# Designing a minibinder against a phenylacetic acid-responsive repressor: reading the mutations one by one

The chemical problem at this site is a mixed surface. The target's helices present a greasy strip (Leu10, Trp55, Leu76, Ile84, Trp120, Phe225) threaded through a crowd of arginines (Arg6, Arg49, Arg52, Arg83, Arg221, Arg226), with Glu53 and Glu72 among them. A binder has to cover the grease and also give the charges suitable partners.

The target is the phenylacetic acid-responsive transcriptional repressor from Actinomycetota, possibly just one domain of it. Everything said here about structure and binding, including how each mutant fares, comes from computational prediction, not from measurement.

Target sequence: MTAAPRSFVLDLFGDYLRYTGQEVRLGHMTELLGVFGIAPAAVRMTLSRLRRENWFTTRRVGRETVYRLSDEMITLLEQGRRRIFEAPPQTWDRTWTMVIYSLAESDRGGRDELRRALAWHGFGQMATSTWLAPGDRRAEIEAATSELLGGELTARIDVFICAARDHDHDRELAARCWNLPSLAGEYQEFLDANADLAAHPERLGGAQALVARTELISTYRQFPFRDPHLPIGLCPSNWPGHRAWELFTRTHAALGPAARAYVAAVVQAEICEPPPVD

Starting minibinder, 94 residues: SLEEVIARLRARASGGDSEILNLMIEAFLAKRGNFSRAERKAIAERQLKKFDKLPGKNKLLTFMFRMFLSRLLDDDDDDDDDDDVFLFLLFFVF

A model of the two together, with the target as the first chain:
């Protein structure tokens, strides 16, 4: 099965249609989604569903329905753009928050609750009863554990701010706490799959540029969601996540003029370039 | 995996936002389950009551919650799996 029609509508508004009036005529959207193999009946069904979900309000122009983004959806798309294009973290003060706990053997339920709270607040498990998070997380974990200790849980929980021996040690600790090799493999697959596109984006025009650009962002936008966003110093050397971000931003920008020109021709309106993301 | 994605989402929210996020995740998971129309309607009604009582709601969070409830109540039960879109929408907010 191809990607969901809803995903293509999200991407078309995210990159193009919110920059040219924030609306689209049914016939124009049908033509745009047709490039991705979506049949006209499926387009109508999808837009009707999105209207019920309050993505759009509608009006009539002659016999044709026009779908306009709701104000809330405009806000959501803007926040999404900031998250997708956010540069990787550049600095870290080389501190860790360390949590060491001890629980009675009979308190298995409390142990599970404490582990969930630590994971919930971004801690990775370094050892059986020792958890780490980068930076100063004392306020978050003290609030969470105070709630647990207010119940029947009998525990000693100690919280430290500490530093590892050196940068190599910091990276060893991160590798013990999080599954960075799996994420690195996924980033490497993205890099490999898009190497030719990134090398020669000028070879594509018209609908081909639109398709390639859409597939690029659709694939890349999964990563900010799955990446723990560790500081660069905690990542392995030559971390492919940074290379993927660079490839994505460069290639997405390079495909922009051709893809925008195609969309503009279909919707018979100018498509403005989005402002830079901070 | 889906479980890892949900855990990461939950890690991004704190305080009152955590309760609101959990209601949306519950609605998301209920849509994926083998619930009848009547069961999904009962879940949505319970969730709406809980949401109405929560402090700290804003316009965007209310919009998001209503969108997830609308999807849960939609009779369209064999359409495209839009999980990635809804998880991304949560990521945009939280």
């Amino acid at each position: 099965m191809t990607a969901a029609p809803r995903s293509f509508v999200l991407d078309l508004f995210g990159d193009y249609l919110r920059y040219t009036g924030q609306e689209v005529r049914l016939g124009h959207m049908t033509e745009l989604l047709g490039v991705f193999g979506i049949a006209p009946a499926a387009v109508r069904m999808t837009l009707s569903r999105l209207r019920r979900e309050n993505w759009f309000t509608t009006r009539r122009v002659g016999r044709e329905t026009v779908y306009r983004l709701s104000d809330e959806m405009i806000t959501l798309l803007e926040q999404g753009r900031r998250r997708i294009f956010e540069a990787p973290p550049q600095t870290w003060d080389r501190t860790w928050t360390m949590v060491i706990y001890s629980l009675a053997e009979s308190d298995r339920g409390g142990r599970d609750e404490l582990r969930r709270a630590l994971a919930w607040h971004g801690f990775g498990q370094m050892a059986t009863s020792t958890w780490l998070a980068p930076g100063d997380r004392r306020a978050e974990i003290e609030a969470a554990t105070s709630e647990l200790l207010g119940g029947e849980l009998t525990a000693r929980i100690d919280v430290f701010i500490c530093a590892a021996r050196d940068h190599d040690h910091d990276r060893e600790l991160a590798a013990r706490c999080w599954n960075l090799p799996s994420l690195a493999g996924e980033y490497q697959e993205f890099l490999d799959a898009n190497a030719d596109l990134a090398a020669h984006p000028e070879r594509l025009g018209g609908a081909q540029a639109l398709v390639a650009r859409t597939e690029l962002i659709s694939t890349y936008r999964q990563f900010p969601f799955r990446d723990p966003h560790l500081p660069i110093g905690l990542c392995p050397s030559n971390w492919p996540g940074h290379r993927a971000w660079e490839l994505f931003t460069r290639t997405h920008a390079a495909l922009g003029p051709a893809a925008r020109a195609y969309v503009a021709a279909v919707v018979q309106a100018e498509i403005c370039e989005p402002p830079p993301v901070d | 995996s889906l479980e890892e994605v949900i855990a990461r989402l939950r890690a991004r929210a704190s305080g009152g936002d955590s309760e609101i996020l959990n209601l949306m995740i519950e609605a998301f998971l209920a849509k994926r389950g083998n619930f009848s129309r009547a069961e999904r309607k009962a879940i949505a009604e319970r969730q709406l009551k809980k949401f109405d009582k929560l402090p700290g709601k804003n316009k965007l969070l209310t919009f998001m919650f209503r969108m997830f409830l609308s999807r849960l109540l939609d009779d369209d039960d064999d359409d495209d799996d839009d999980d990635d879109v809804f998880l991304f929408l949560l990521f945009f907010v939280f």

In the starting model, three binder helices and a loop meet the target. Helix 1 lies near Trp120 and Phe225, and helix 4 runs past Glu53, Trp55, Glu72 and Leu76. An acidic loop faces Arg49, and helix 5 crosses from Arg6 to Phe225. Each mutant below is built on the running best, which at first is this starting design.

## 1. Phe94 to Val

Binder Phe94 sits at the very C-terminal end, where it only grazes target Arg83. The mutation swaps a large aromatic ring for a small branched side chain.

Predicted binding is reduced, and the running best stays as it was. Val94 makes no lasting contact with the target. Nearby, the backbone hydrogen bond from binder Phe91 to Arg83 disappears, as do the contacts of Lys59 with Glu72 and of Phe92 with Leu76. Phe92 now touches Arg83 instead. A likely reason is that valine is too small to cover what the phenylalanine covers at this edge.

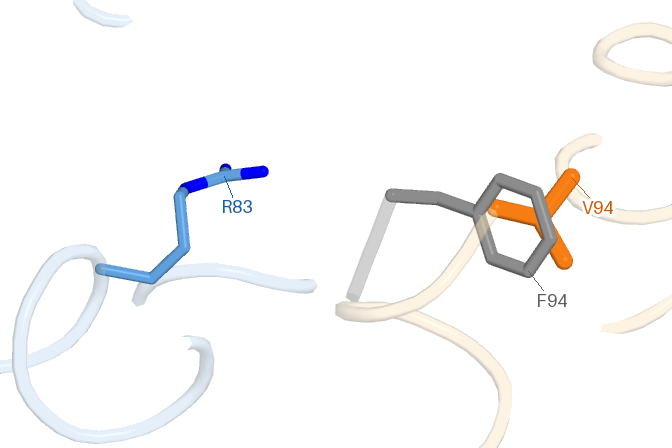
Close-up of Phe94 to Val, with the old side chain in gray, the new one in orange and target residue Arg83 in blue. The close-ups each come from a single predicted structure, whose polar contacts are dashed; the text follows the consensus of the predictions, so the two can differ.

## 2. Leu9 to Lys

Leu9 is in helix 1 of the binder and has no steady contact with the target. The mutation replaces a greasy side chain with a long, positively charged one.

The mutant scores far below the running best, which is kept. Lys9 finds no steady target contact either, yet the whole modelled pose moves. Lys59 loses Glu72, and the backbone of Phe91 loses its hydrogen bond to Arg83. Since Leu9 does not touch the target, the damage probably comes from putting a charge where the binder itself prefers grease, though the contacts alone cannot prove it.

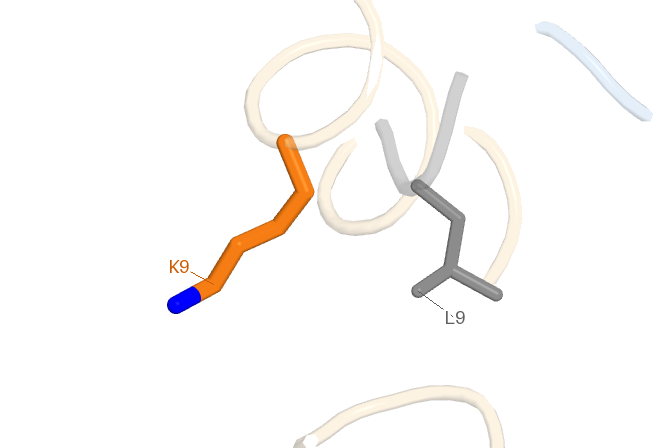
Close-up of Leu9 to Lys, with the old binder laid onto the new pose; no target residue is close enough to be drawn.

## 3. Arg10 to Met and Arg12 to Trp

Both residues are in helix 1. Arg10 has no steady target contact, while Arg12 sits close to target Arg83, positive beside positive. This double mutant removes both charges and adds a large aromatic ring at position 12.

The pair is predicted to be damaging, and the running best is unchanged. That is surprising on paper: Trp12 now lies against target Trp120, Met10 brushes the same residue, and the backbone of Phe94 gains a hydrogen bond to Arg83. The contacts do not explain the loss, and the two mutations cannot be separated.

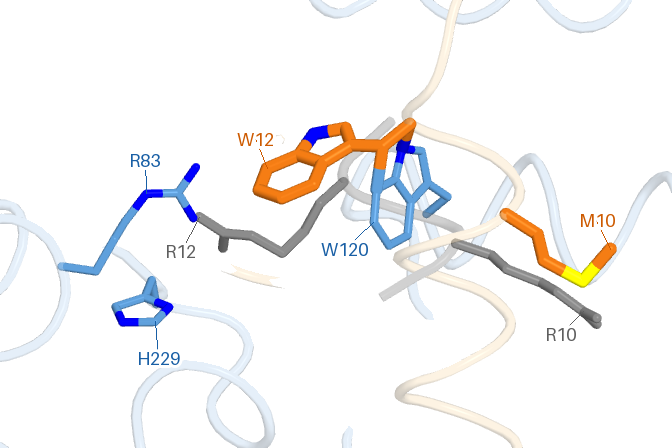
Close-up of Arg12 to Trp and Arg10 to Met, with target residues Arg83, Trp120 and His229.

## 4. Phe91 to Asn

Phe91, in helix 5, is a busy residue. Its side chain rests against target Arg83, Pro224 and Phe225, and its backbone hydrogen-bonds to Arg83. Asparagine is smaller and polar.

The modelled interaction gets weaker, so the running best carries on. Asn91 keeps the backbone hydrogen bond and the contact with Phe225, but no longer covers Arg83 or Pro224. Elsewhere, Asp76 loses its salt bridge with Arg49 and Lys59 loses Glu72. The simplest inference is that a small polar side chain is a poor substitute for an aromatic ring beside Phe225.

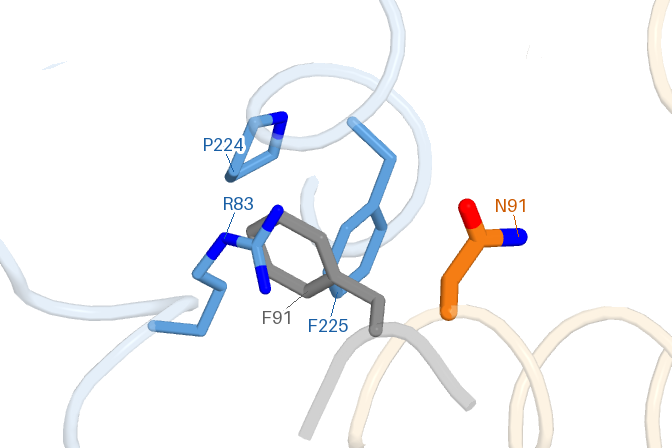
Close-up of Phe91 to Asn, with target residues Arg83, Pro224 and Phe225.

## 5. Val5 to Thr

Val5, near the start of helix 1, rests on target Phe225. Threonine has nearly the same size and shape but carries a hydroxyl.

Predicted binding is essentially unchanged, and the running best keeps its valine. Thr5 still touches Phe225, and binder Asp78 picks up a salt bridge with Arg49. The close match in size probably explains why the swap is tolerated.

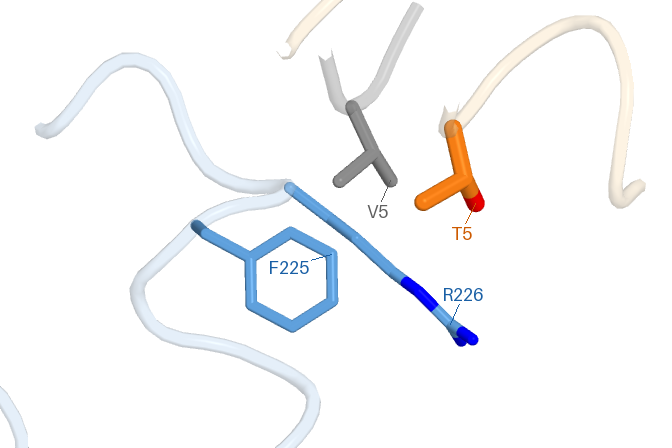
Close-up of Val5 to Thr, with target residues Phe225 and Arg226.

## 6. Phe91 to Met and Val93 to Ile

This mutant returns to Phe91, with its contacts to Arg83, Pro224 and Phe225, and also changes Val93, which skims Leu76, Gln79 and Arg83 near the end of helix 5. Both replacements are greasy: methionine is flexible, and isoleucine is slightly larger than valine.

The pair scores below the running best, which stays in place. Met91 holds on to Phe225 alone, and the backbone hydrogen bond to Arg83 is gone. Ile93, meanwhile, makes a firmer contact with Leu76. The loss of the aromatic ring at 91 is a plausible cause, in line with the asparagine mutant, but the paired change at 93 leaves that open.

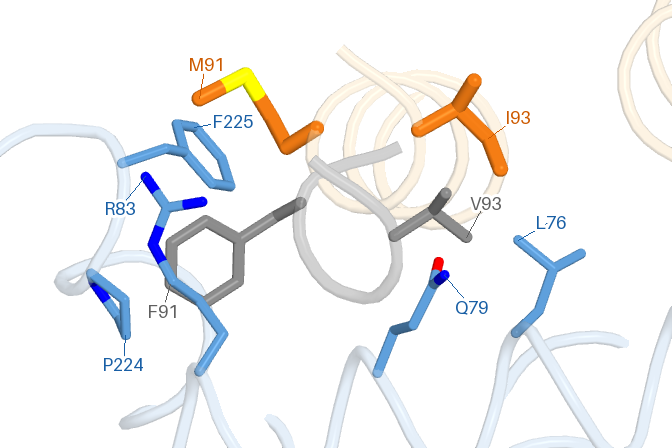
Close-up of Phe91 to Met and Val93 to Ile, with target residues Leu76, Gln79, Arg83, Pro224 and Phe225.

## 7. Leu9 to Val and Leu89 to Ile

Leu9 again has no steady target contact, while Leu89 in helix 5 sits against target Leu76. Both mutations keep the side chains greasy but change their shape.

Predicted binding is reduced, and neither mutation is carried forward. Ile89 keeps its hold on Leu76 and Val9 grazes Trp120, but Met64 and Phe92 both lose Leu76, and Lys59 loses Glu72. These side chains are branched closer to the backbone than leucine, which may disturb the packing; which of the two matters is unknown.

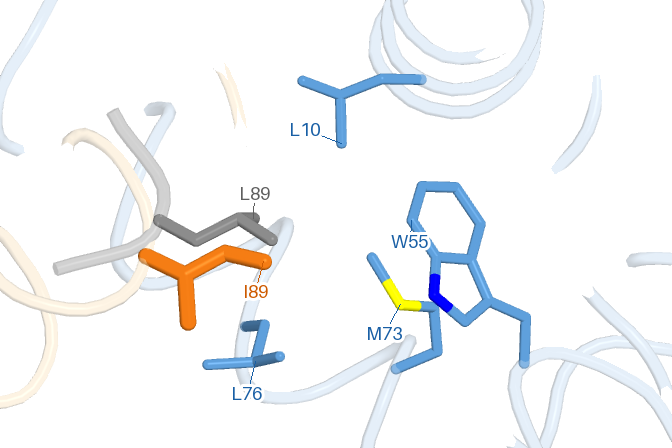
Close-up of Leu89 to Ile, with target residues Leu10, Trp55, Met73 and Leu76.

## 8. Ser70 to Ala and Phe88 to Tyr

Ser70 in helix 4 lies against target Glu53. Phe88 in helix 5 covers Arg221, Gln222 and Phe225. The first mutation removes a hydroxyl and the second adds one.

This mutant scores above the running best and replaces it, so Ala70 and Tyr88 are carried forward. Tyr88 touches the same three target residues as before, and Ala70 only skims Arg52 and Glu53. Leu60 gains contact with Thr75, while Asp74 loses its salt bridge with Arg49. The listed contacts do not account for the gain, and the credit cannot be divided between the two.

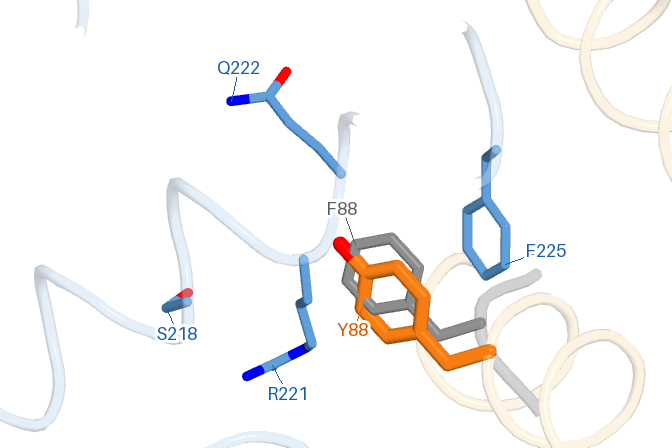
Close-up of Phe88 to Tyr, with target residues Ser218, Arg221, Gln222 and Phe225.

## 9. Asp82 to Glu and Leu89 to Phe

In the new running best, Asp82 in helix 5 touches Arg6 and forms salt bridges with Arg6 and Arg49. Leu89 makes only light contact with Leu10, Trp55, Met73 and Leu76. One mutation lengthens an acid; the other brings in an aromatic ring.

The outcome is level with the running best, which is retained. Glu82 keeps both salt bridges and adds contact with Ala4, and Phe89 presses more firmly on its four neighbors. In exchange, Leu60 loses Thr75 and Leu76, and Phe63 loses Leu76. Local gains and nearby losses may simply cancel.

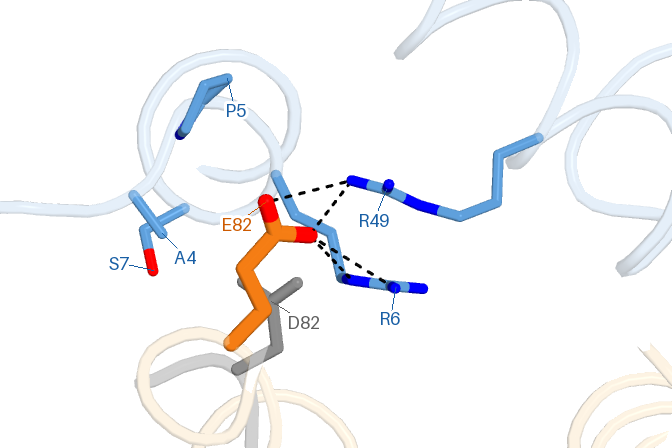
Close-up of Asp82 to Glu, with target residues Ala4, Pro5, Arg6, Ser7 and Arg49.

## 10. Val85 to Tyr

Val85, in the middle of helix 5, is in contact with target Arg6, Ser7 and Trp55. Tyrosine is much larger and brings a hydroxyl.

The mutation is predicted to be severely damaging, and Val85 remains. Tyr85 still touches Arg6 and Trp55 but loses Ser7, and Leu60 loses Thr75. The likely reason is size: there seems to be little room here for a bulky ring.

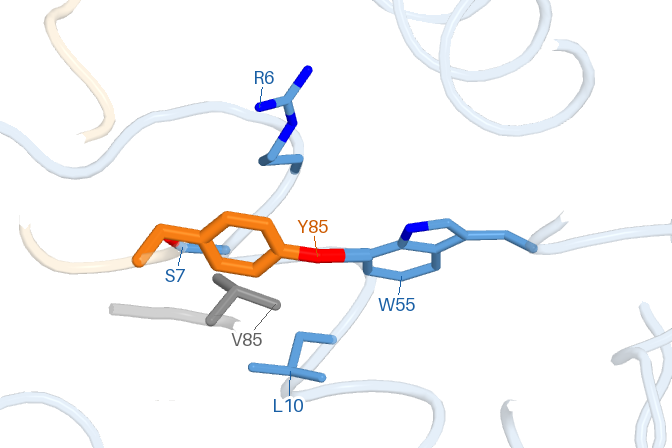
Close-up of Val85 to Tyr, with target residues Arg6, Ser7, Leu10 and Trp55.

## 11. Asp81 to Asn

Asp81, at the start of helix 5, touches target Ala4. Asparagine is almost the same size but has no charge.

The change is predicted to be tolerated, with no real difference, and the running best keeps Asp81. Asn81 makes the same contact with Ala4. Asp81 has no salt bridge in the model, so losing its charge probably costs little.

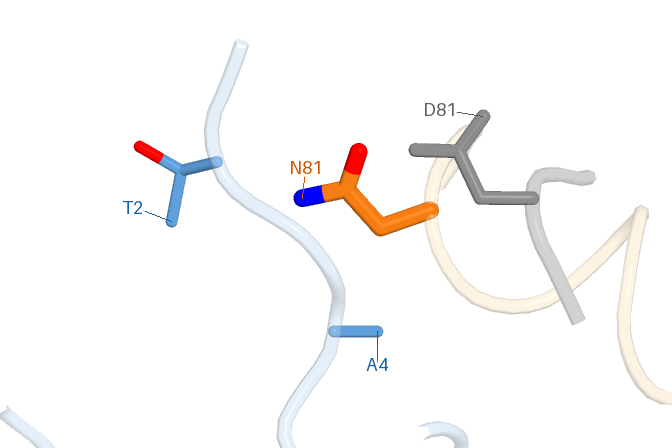
Close-up of Asp81 to Asn, with target residues Thr2 and Ala4.

## 12. Met67 to Leu

Met67 in helix 4 lies against target Trp55. Leucine is also greasy, but shorter and less flexible.

The modelled interaction gets weaker, and Met67 stays. Leu67 touches Glu53 rather than Trp55, and Val85 loses Trp55 as well. Asp74 trades its salt bridge with Arg52 for one with Arg49. Leucine is probably too short to cover the tryptophan as methionine does.

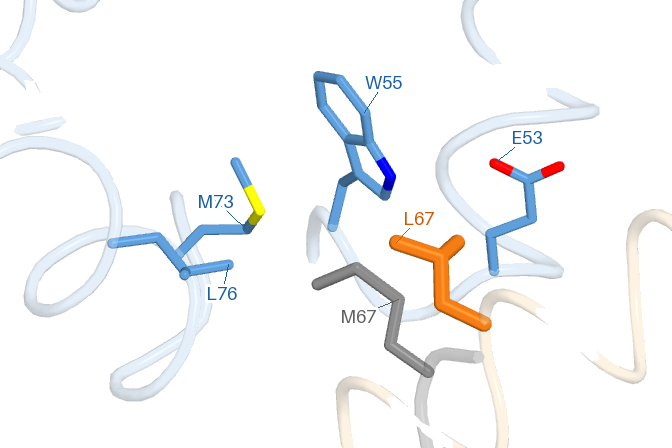
Close-up of Met67 to Leu, with target residues Glu53, Trp55, Met73 and Leu76.

## 13. Leu60 to Tyr and Asp78 to Ala

Leu60 in helix 4 touches Glu72, Thr75 and Leu76 on the target. Asp78, in the acidic loop, forms a salt bridge with Arg49. The double mutant adds a polar ring at one site and removes a charge at the other.

Predicted binding falls a long way, and the running best stands. Tyr60 does gain a hydrogen bond to Thr75, but it loses Leu76. Ala78 has no steady target contact, and the pose shifts, with Met64 also losing Leu76. Either the bulk of Tyr60 or the missing acid could be responsible.

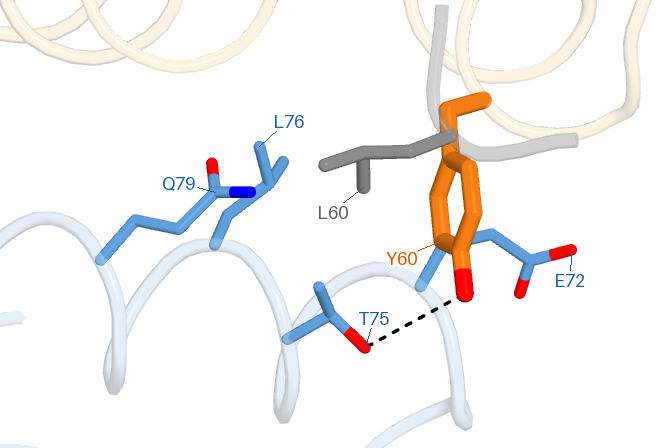
Close-up of Leu60 to Tyr, with target residues Glu72, Thr75, Leu76 and Gln79.

## 14. Tyr88 to Phe and Phe92 to Ile

Tyr88 covers Arg221, Gln222 and Phe225, and Phe92, also in helix 5, touches Gly80 and Ile84. The first mutation restores the starting residue at 88; the second replaces a ring with a smaller greasy side chain.

The mutant scores about level with the running best, which therefore keeps Tyr88 and Phe92. Phe88 now reaches Gly80 and Ile84 while holding Arg221 and Phe225, and Ile92 settles against Leu76, Gly80 and Arg83. The new greasy contacts may make up for the old ones.

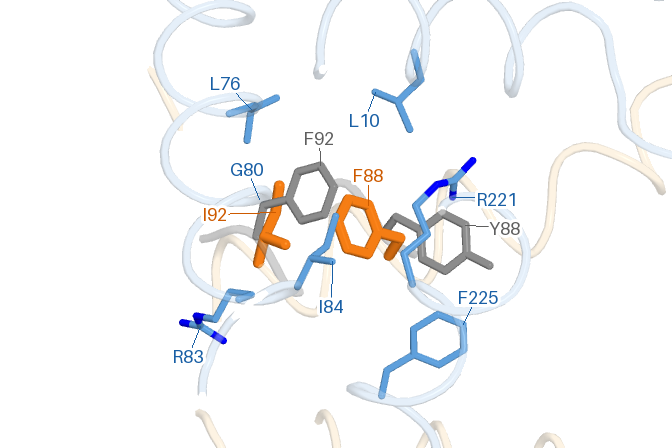
Close-up of Phe92 to Ile and Tyr88 to Phe, with target residues Leu10, Leu76, Gly80, Arg83, Ile84, Arg221 and Phe225.

## 15. Phe86 to Tyr

Phe86 in helix 5 rests on target Arg6, with Glu53 close by. Tyrosine keeps the ring and adds a hydroxyl.

Predicted binding is improved, and this mutant becomes the running best. Tyr86 hydrogen-bonds to both Arg6 and Glu53 and lies against both. Asp82 adds a side-chain hydrogen bond to the backbone of Arg6, while Val85 moves from Arg6 and Ser7 to Leu10. The hydroxyl probably helps by giving two charged residues a polar partner without giving up the ring.

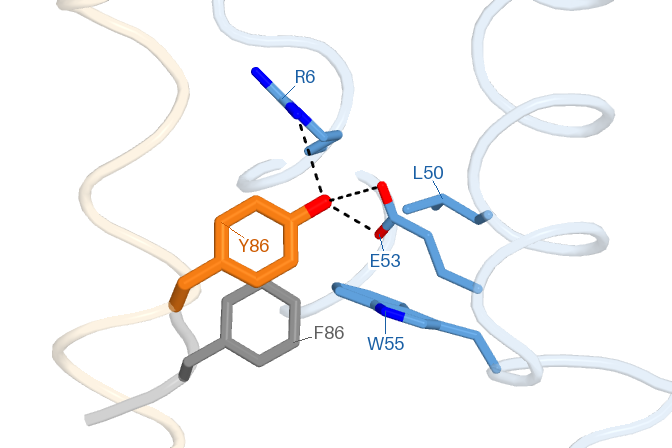
Close-up of Phe86 to Tyr, with target residues Arg6, Leu50, Glu53 and Trp55.

## The overall best

The best design is the last mutant, which carries Ala70, Tyr86 and Tyr88. Its predicted binding is far above that of the starting design.

Final sequence: SLEEVIARLRARASGGDSEILNLMIEAFLAKRGNFSRAERKAIAERQLKKFDKLPGKNKLLTFMFRMFLARLLDDDDDDDDDDDVYLYLLFFVF

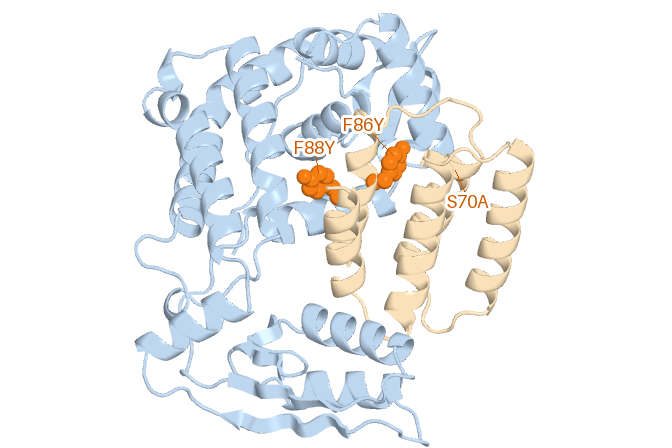
The whole final complex, with the target in pale blue, the binder in pale orange and the side chains that differ from the start as orange spheres.

## What this target wants from a binder

The predictions favor a greasy core with polar groups placed where the target's charges are. On helix 5, position 91 favors phenylalanine against Phe225, since both asparagine and a pair containing methionine lose ground. Position 85 favors a small greasy residue, not a bulky ring. Position 86 favors tyrosine, which can serve Arg6 and Glu53 together. Position 88 accepts either tyrosine or phenylalanine, as far as paired mutations can show. At the chain end, Phe94 is favored over valine.

On helix 4, Met67 is favored over leucine for covering Trp55. Leu60 looks worth keeping, though its only test also removes Asp78.

For the arginines, acids are the natural partners: Asp82 pairs with Arg6, and Asp74 and Asp76 face Arg49 or Arg52 in the models. A glutamate at 82 seems acceptable, while Asp81 can lose its charge at little predicted cost.

Helix 1 needs care even where it does not touch the target. A lysine at Leu9 is best avoided, and Arg10 and Arg12 are safer left alone together, for reasons the contacts do not reveal. Val5 can become threonine without apparent harm. More broadly, the predictions advise against judging a mutation by its new contacts alone, because several mutants here gain contacts and still score lower.